Mutating a minibinder against a Pseudoalteromonas protein

The target was the regulator of ribonuclease activity B domain-containing protein from Pseudoalteromonas.

Target sequence: MTDTHTWPADADGEVLKVLDERGFDFGSTHTIEFYLEFKTWPLSEHQQNEISEKLHGADFIESDPEDIELGDAPGYVLFTTQNKVTHEFVGQEQVRLSKLVAHLDGTCNSWAVCSPCGG

Starting binder sequence: NLVLDLLKKRKIPFRNSEIFRKILKAEIIEEEENKLVLRYKDDGYTYIRYIFVTKDENGKLRQSQVEYYYPEGESEDLAYRGYKVRPSRPIQ

All structures and binding effects here were inferred by computation, not measured.

1. For the Y50F/F52G/S64V/G82T variant, predicted binding was far worse, and no reliable pose emerged. In the starting binder, strand residues Y50 and F52 lay against target V18, while S64 hydrogen-bonded to the backbone of target A11. Losing a ring and that bond may have hurt, but no one mutation could be blamed.

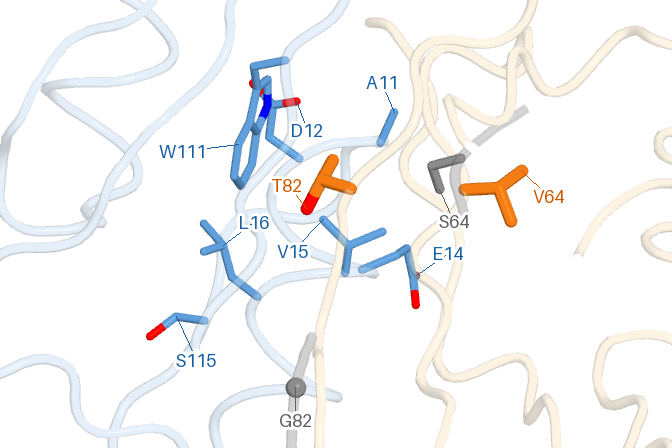
G82T and S64V, overlaid on the earlier pose near target A11, V15 and S115, with old side chains gray, new ones orange and target residues blue. Throughout, dashed lines are the polar contacts of just the one model drawn; the text counts only contacts that most of the models share.

2. When the binder took on Y69M, the result was a predicted loss of binding. This strand tyrosine had hydrogen-bonded to the backbone of target G118. Methionine has no hydroxyl to do so, a possible explanation, although the variant could not be placed with confidence.

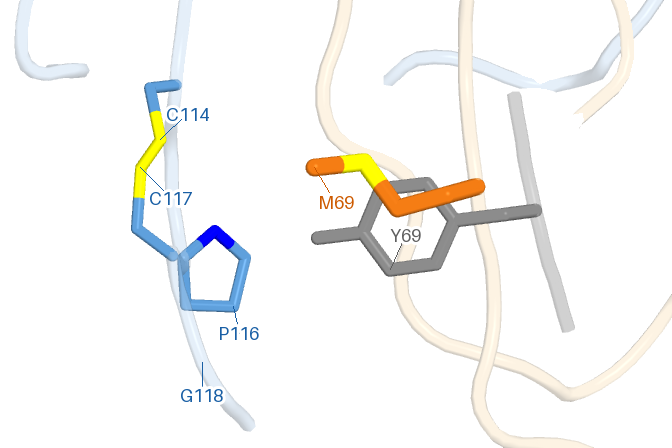
Y69M beside target C114, P116 and G118.

3. S17P/Y69V/V85A/S88D left the binder's modelled hold looser than that of the parent sequence, the best design so far. P17 lost serine's hydrogen bonds to target E66 and D67, and V69 lost the bond to target G118. A85 made a backbone bond but gave up valine's packing among target V15, L19, W111 and V113. D88 no longer bonded to target D12, perhaps because like charges repel.

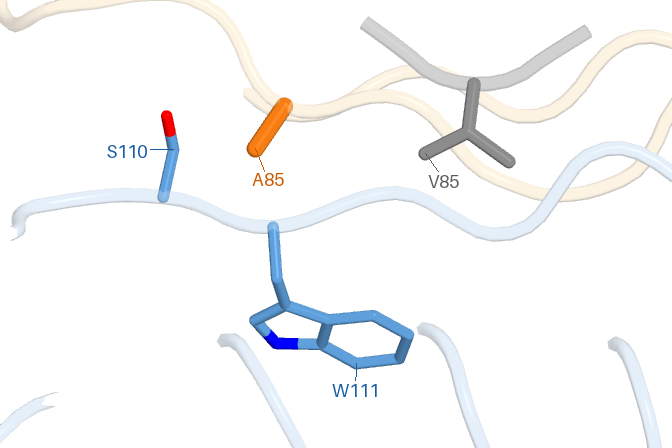
V85A near target S110 and W111, with the old binder overlaid on the new pose.

4. The binder with R15K/Y83I was predicted to underperform the parent sequence. Its loop residue R15 had rested against target Y35 and Y76 and bonded to E37, D72 and S110, whereas lysine only grazed Y76. I83 lost tyrosine's contacts with target L19 and F24, and the pose shifted. Either mutation could have been responsible.

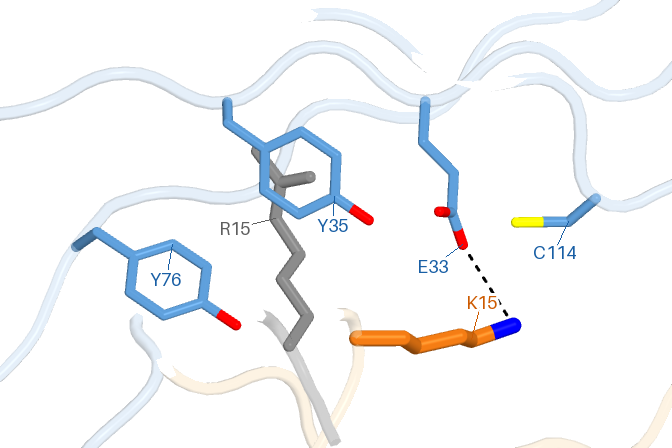
R15K near target Y35 and Y76, with the old binder overlaid on the new pose.

5. R21K/S64P made computed binding far weaker, leaving no dependable pose. The binder's helical R21 had formed a salt bridge with target E66, and lysine at least kept the charge. Proline seemed the likelier cause, since it fits strands poorly and lacks serine's hydrogen-bond donors for target A11, but it was not tested alone.

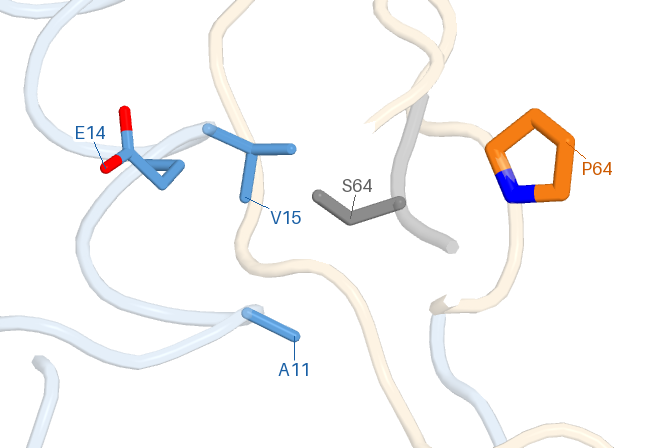
S64P, overlaid on the earlier pose near target A11, E14 and V15.

6. For the F52K variant, the interface was predicted to bind worse. Lysine formed a salt bridge with target E14 but gave up the ring's packing against E14 and V18, and the binder's R15 and S64 lost hydrogen bonds. A charge pair was apparently a poor exchange for covering this part of the target helix.

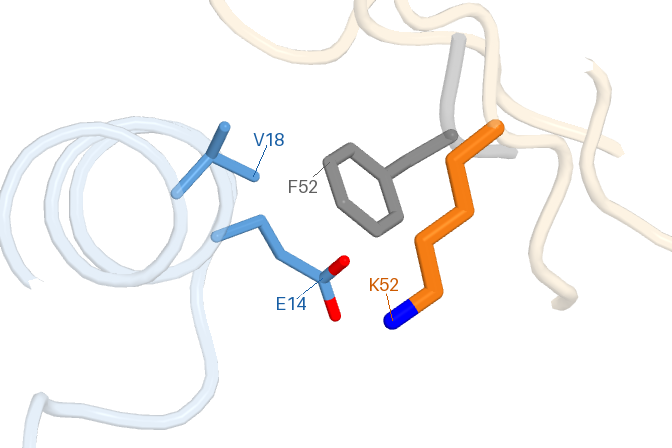
F52K beside target E14 and V18.

7. Giving the binder F20V/Y50L/V66M/Y68Q brought a loss of computed binding. The smaller V20 scarcely reached target L70. On the strands, L50 moved from target V18 to R22, and M66 exchanged target V15 for L19 and R22, while Q68 preserved tyrosine's contacts with R22. The binder's S64 also came away from target A11, suggesting that the reshaped sheet fitted less well.

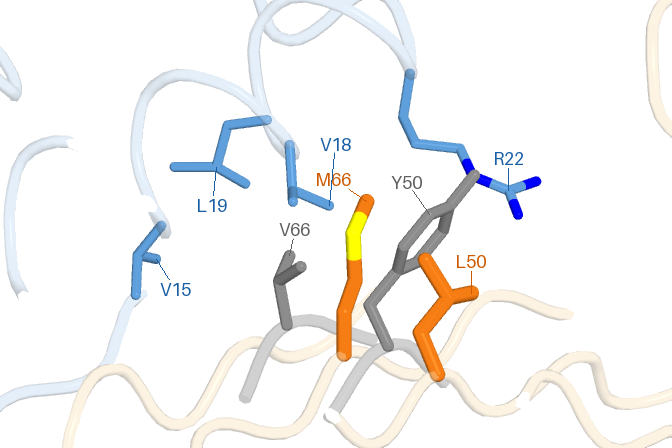
V66M and Y50L beside target V15, V18, L19 and R22.

8. R15K/T54H/E76D/Y83H left the predicted hold looser than the parent sequence's. In a different pose, H54 hydrogen-bonded to target E14 and H83 to target R22. However, the binder lost its R15 network, and the shorter D76 did not keep glutamate's salt bridge with target R22. The new bonds seemingly could not make up the difference.

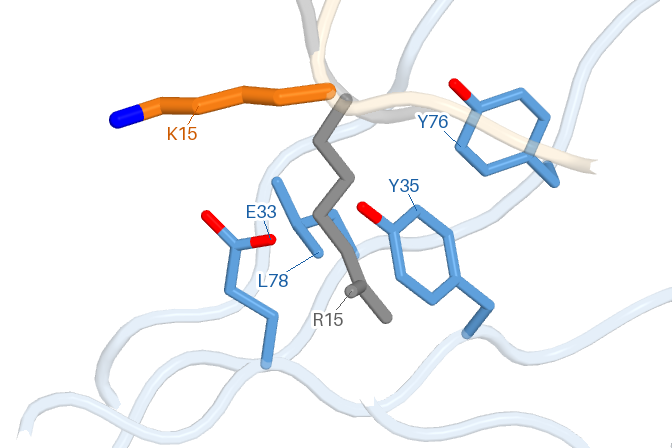
R15K near target Y35, Y76 and L78, with the old binder overlaid on the new pose.

9. The binder with F52R underperformed the parent sequence in the predictions. Arginine both lay along target E14 and paired with its charge, yet it lost contact with target V18, just as lysine had. Together, the two single mutations suggested that hydrophobic coverage mattered more here than a salt bridge.

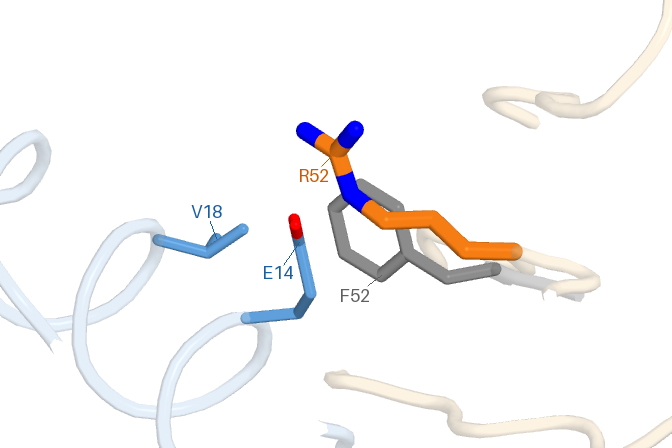
F52R beside target E14 and V18.

10. P87G made predicted binding far stronger. The loop proline had leaned on target V15 and W111, but proline has no backbone NH. Glycine supplied one, along with flexibility, which probably allowed its new backbone-to-backbone hydrogen bond with W111. The binder's S88 also gained a backbone bond to target D12, and F52 reached target V15. This variant became the parent sequence.

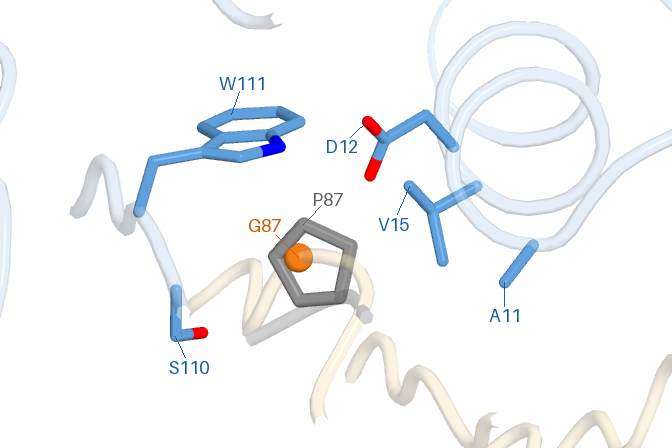
P87G beside target D12, V15 and W111.

11. For the R15H variant, modelled binding was about the same. In the new parent sequence, R15 merely brushed target D67, so there may have been little to lose. Histidine settled against target D72 and hydrogen-bonded to it without evident benefit, and arginine stayed.

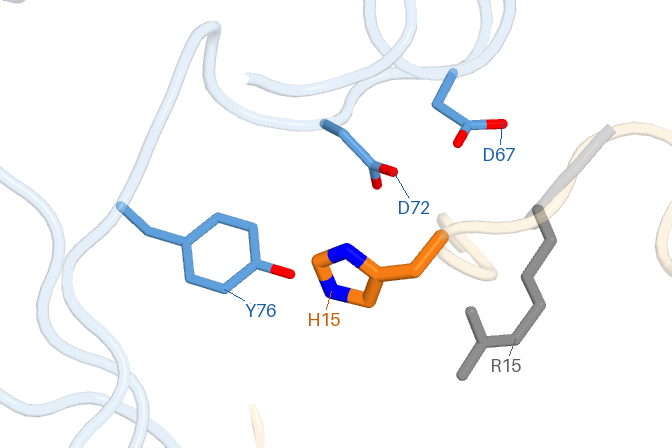
R15H near target D67, D72 and Y76, with the old binder overlaid on the new pose.

12. When the binder took on Y83F/R89K, predicted binding improved. F83 kept a backbone pairing with target S115 and contact with F24, while adding target L19 and R22, a largely nonpolar setting that may suit a ring without a hydroxyl. K89 retained the salt bridge to target E37 and added contact with N109. Neither mutation was isolated, and both were carried forward.

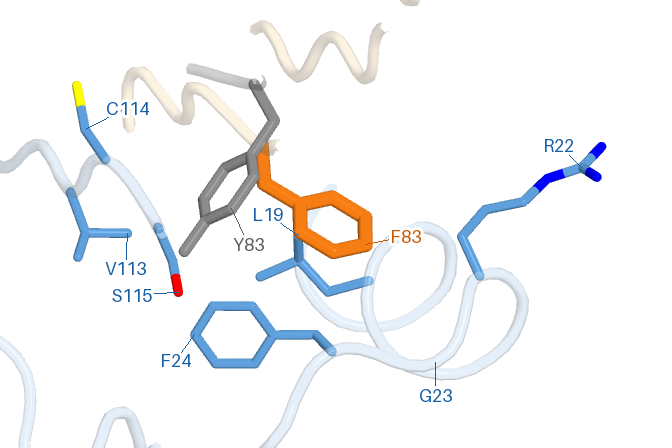
Y83F beside target L19, R22, F24 and S115.

13. R10E/Y50F/R81W/V85M left the computed hold far looser. E10 and F50 kept their packing partners, and W81 removed a positive charge near target R22. M85 touched the same hydrophobic residues as valine but lost the backbone bond to target V113, while the binder's T54 left target A11. The longer methionine may have disturbed strand pairing, though the other mutations could have contributed.

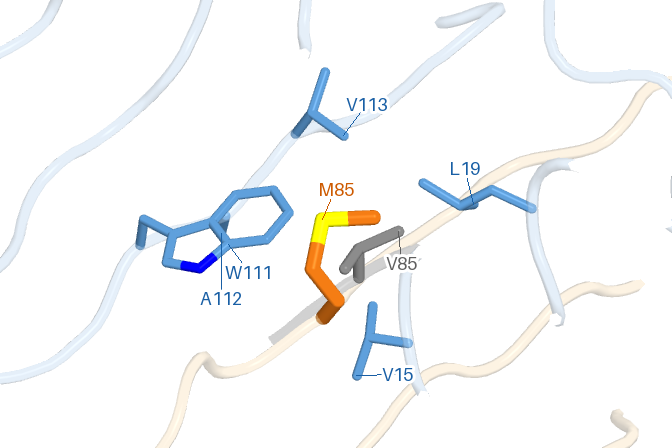
V85M beside target V15, L19, W111 and V113.

14. The binder with L78S/K84R roughly matched the parent sequence in predicted binding. Loop position 78 made no lasting target contact with either side chain, and R84 lay against target C114 as lysine had, preserving the charge. A few contacts changed elsewhere, and the variant was not kept.

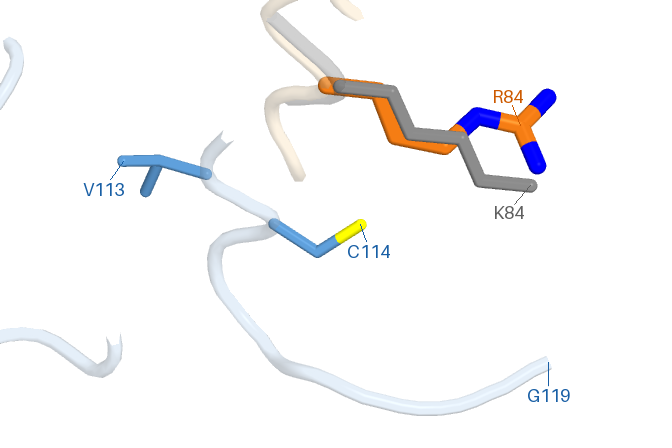
K84R beside target V113, C114 and G119.

15. P13K/K84R/R86S/K89R made modelled binding stronger. The restored R89 bridged both target E37 and D72, where lysine had bridged only E37, and the binder's R15 also paired with D72. K13, R84 and S86 only skimmed the target. Better engagement of this acidic patch was a plausible reason, though no single mutation earned the credit. All four entered the parent sequence.

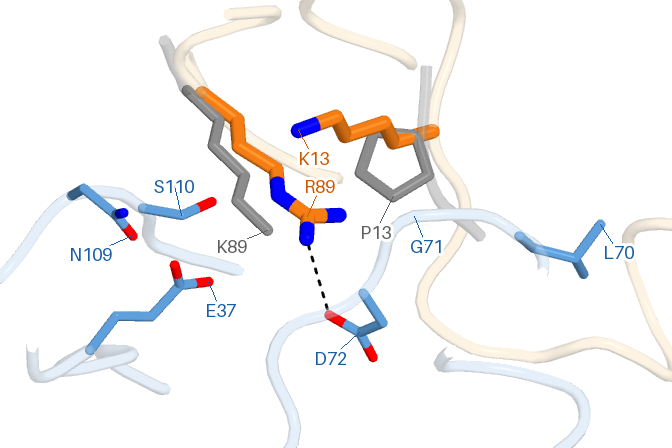
K89R and P13K beside target E37, G71, D72 and S110.

16. For the G82Q variant, the interface was predicted to bind about as well as before. Glutamine gave this strand position a side chain to rest on target P116, but the binder's Y68 and Y80 lost packing against target V18 and R22, respectively. The changes may have cancelled, and glycine stayed.

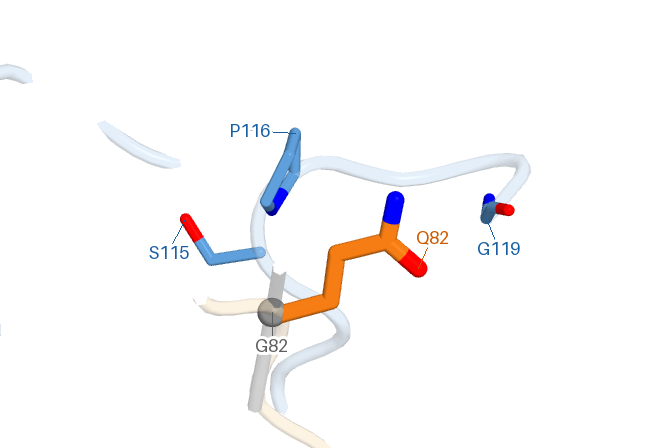
G82Q beside target S115, P116 and G119.

17. Giving the binder E18K/F20H/Q65M/F83G produced little change in computed binding. K18 and M65 had little or no target contact. H20 let go of target L70, and G83 lost the ring's packing against target L19, R22 and F24. In possible compensation, G83 made backbone bonds to both target S115 and P116, and the binder's R84 engaged target E33 and Y35. The parent sequence was retained.

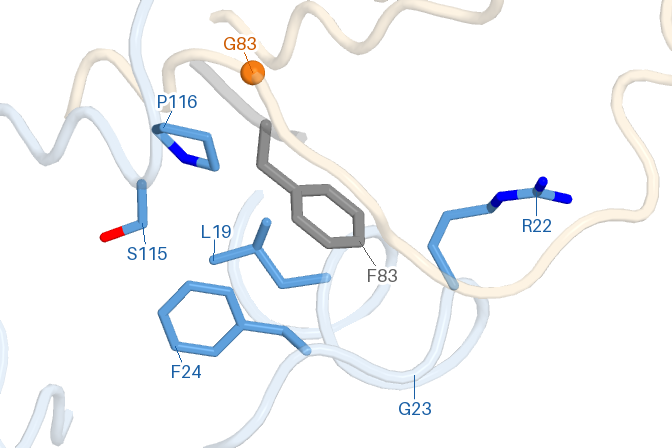
F83G beside target L19, F24, S115 and P116.

18. R21Y/F52Y/T54H/R89H left the predicted hold far looser, with no trustworthy pose. The binder gave up arginines that had paired with target E66, E37 and D72, and put larger polar side chains where F52 and T54 had met target residues including A11, E14 and V18. Lost charge pairing or crowding might have explained the result.

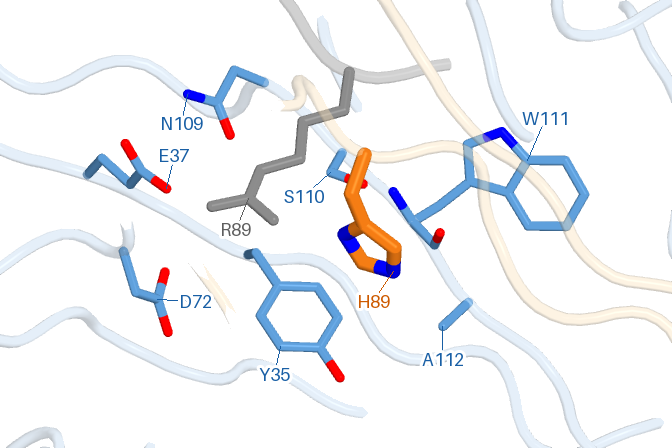
R89H, overlaid on the earlier pose near target E37, D72 and S110.

The best design was the one from trial 15. It differed from the start by P13K/Y83F/K84R/R86S/P87G and was predicted to bind far better.

Final binder sequence: NLVLDLLKKRKIKFRNSEIFRKILKAEIIEEEENKLVLRYKDDGYTYIRYIFVTKDENGKLRQSQVEYYYPEGESEDLAYRGFRVSGSRPIQ

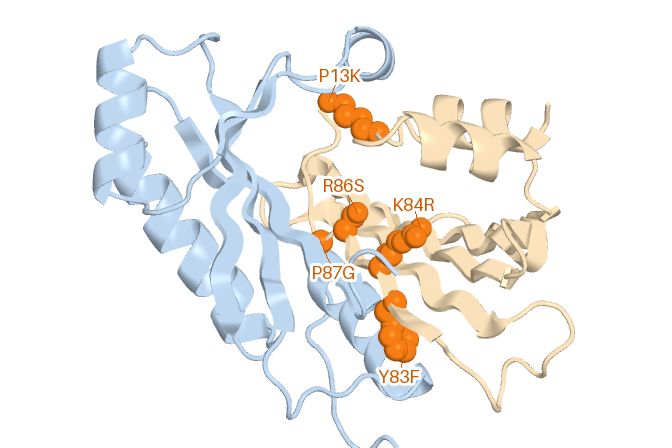
The final complex, with the target pale blue, the binder pale orange and side chains that differ from the start as orange spheres.

Against this target, the predictions favored a binder that paired its backbone with the strand carrying target W111, V113 and S115. Binder positions 87, 85 and 83 did that work, and glycine at 87 was the only single mutation to improve predicted binding. Valine at 85 combined pairing with hydrophobic packing, while variants containing alanine or methionine there fared worse. Phenylalanine suited 83, although glycine was tolerated alongside other mutations.

The predictions also favored hydrophobic cover over target V15, V18 and L19, supplied by binder Y50, F52, V66 and Y68, with a small hydrogen-bonding serine at 64 beside target A11. Around this core, binder arginines at 15, 21 and 89 met the target's acidic E37, E66 and D72, though histidine was tolerated at 15, and binder E76 paired with target R22. The clearest thing to avoid was trading the ring at 52 for a positive charge, along with replacing the tyrosine at 69 with methionine. On the weaker evidence of combined mutations, the predictions also disfavored valine or proline at 64 and the removal of arginines facing the acidic residues.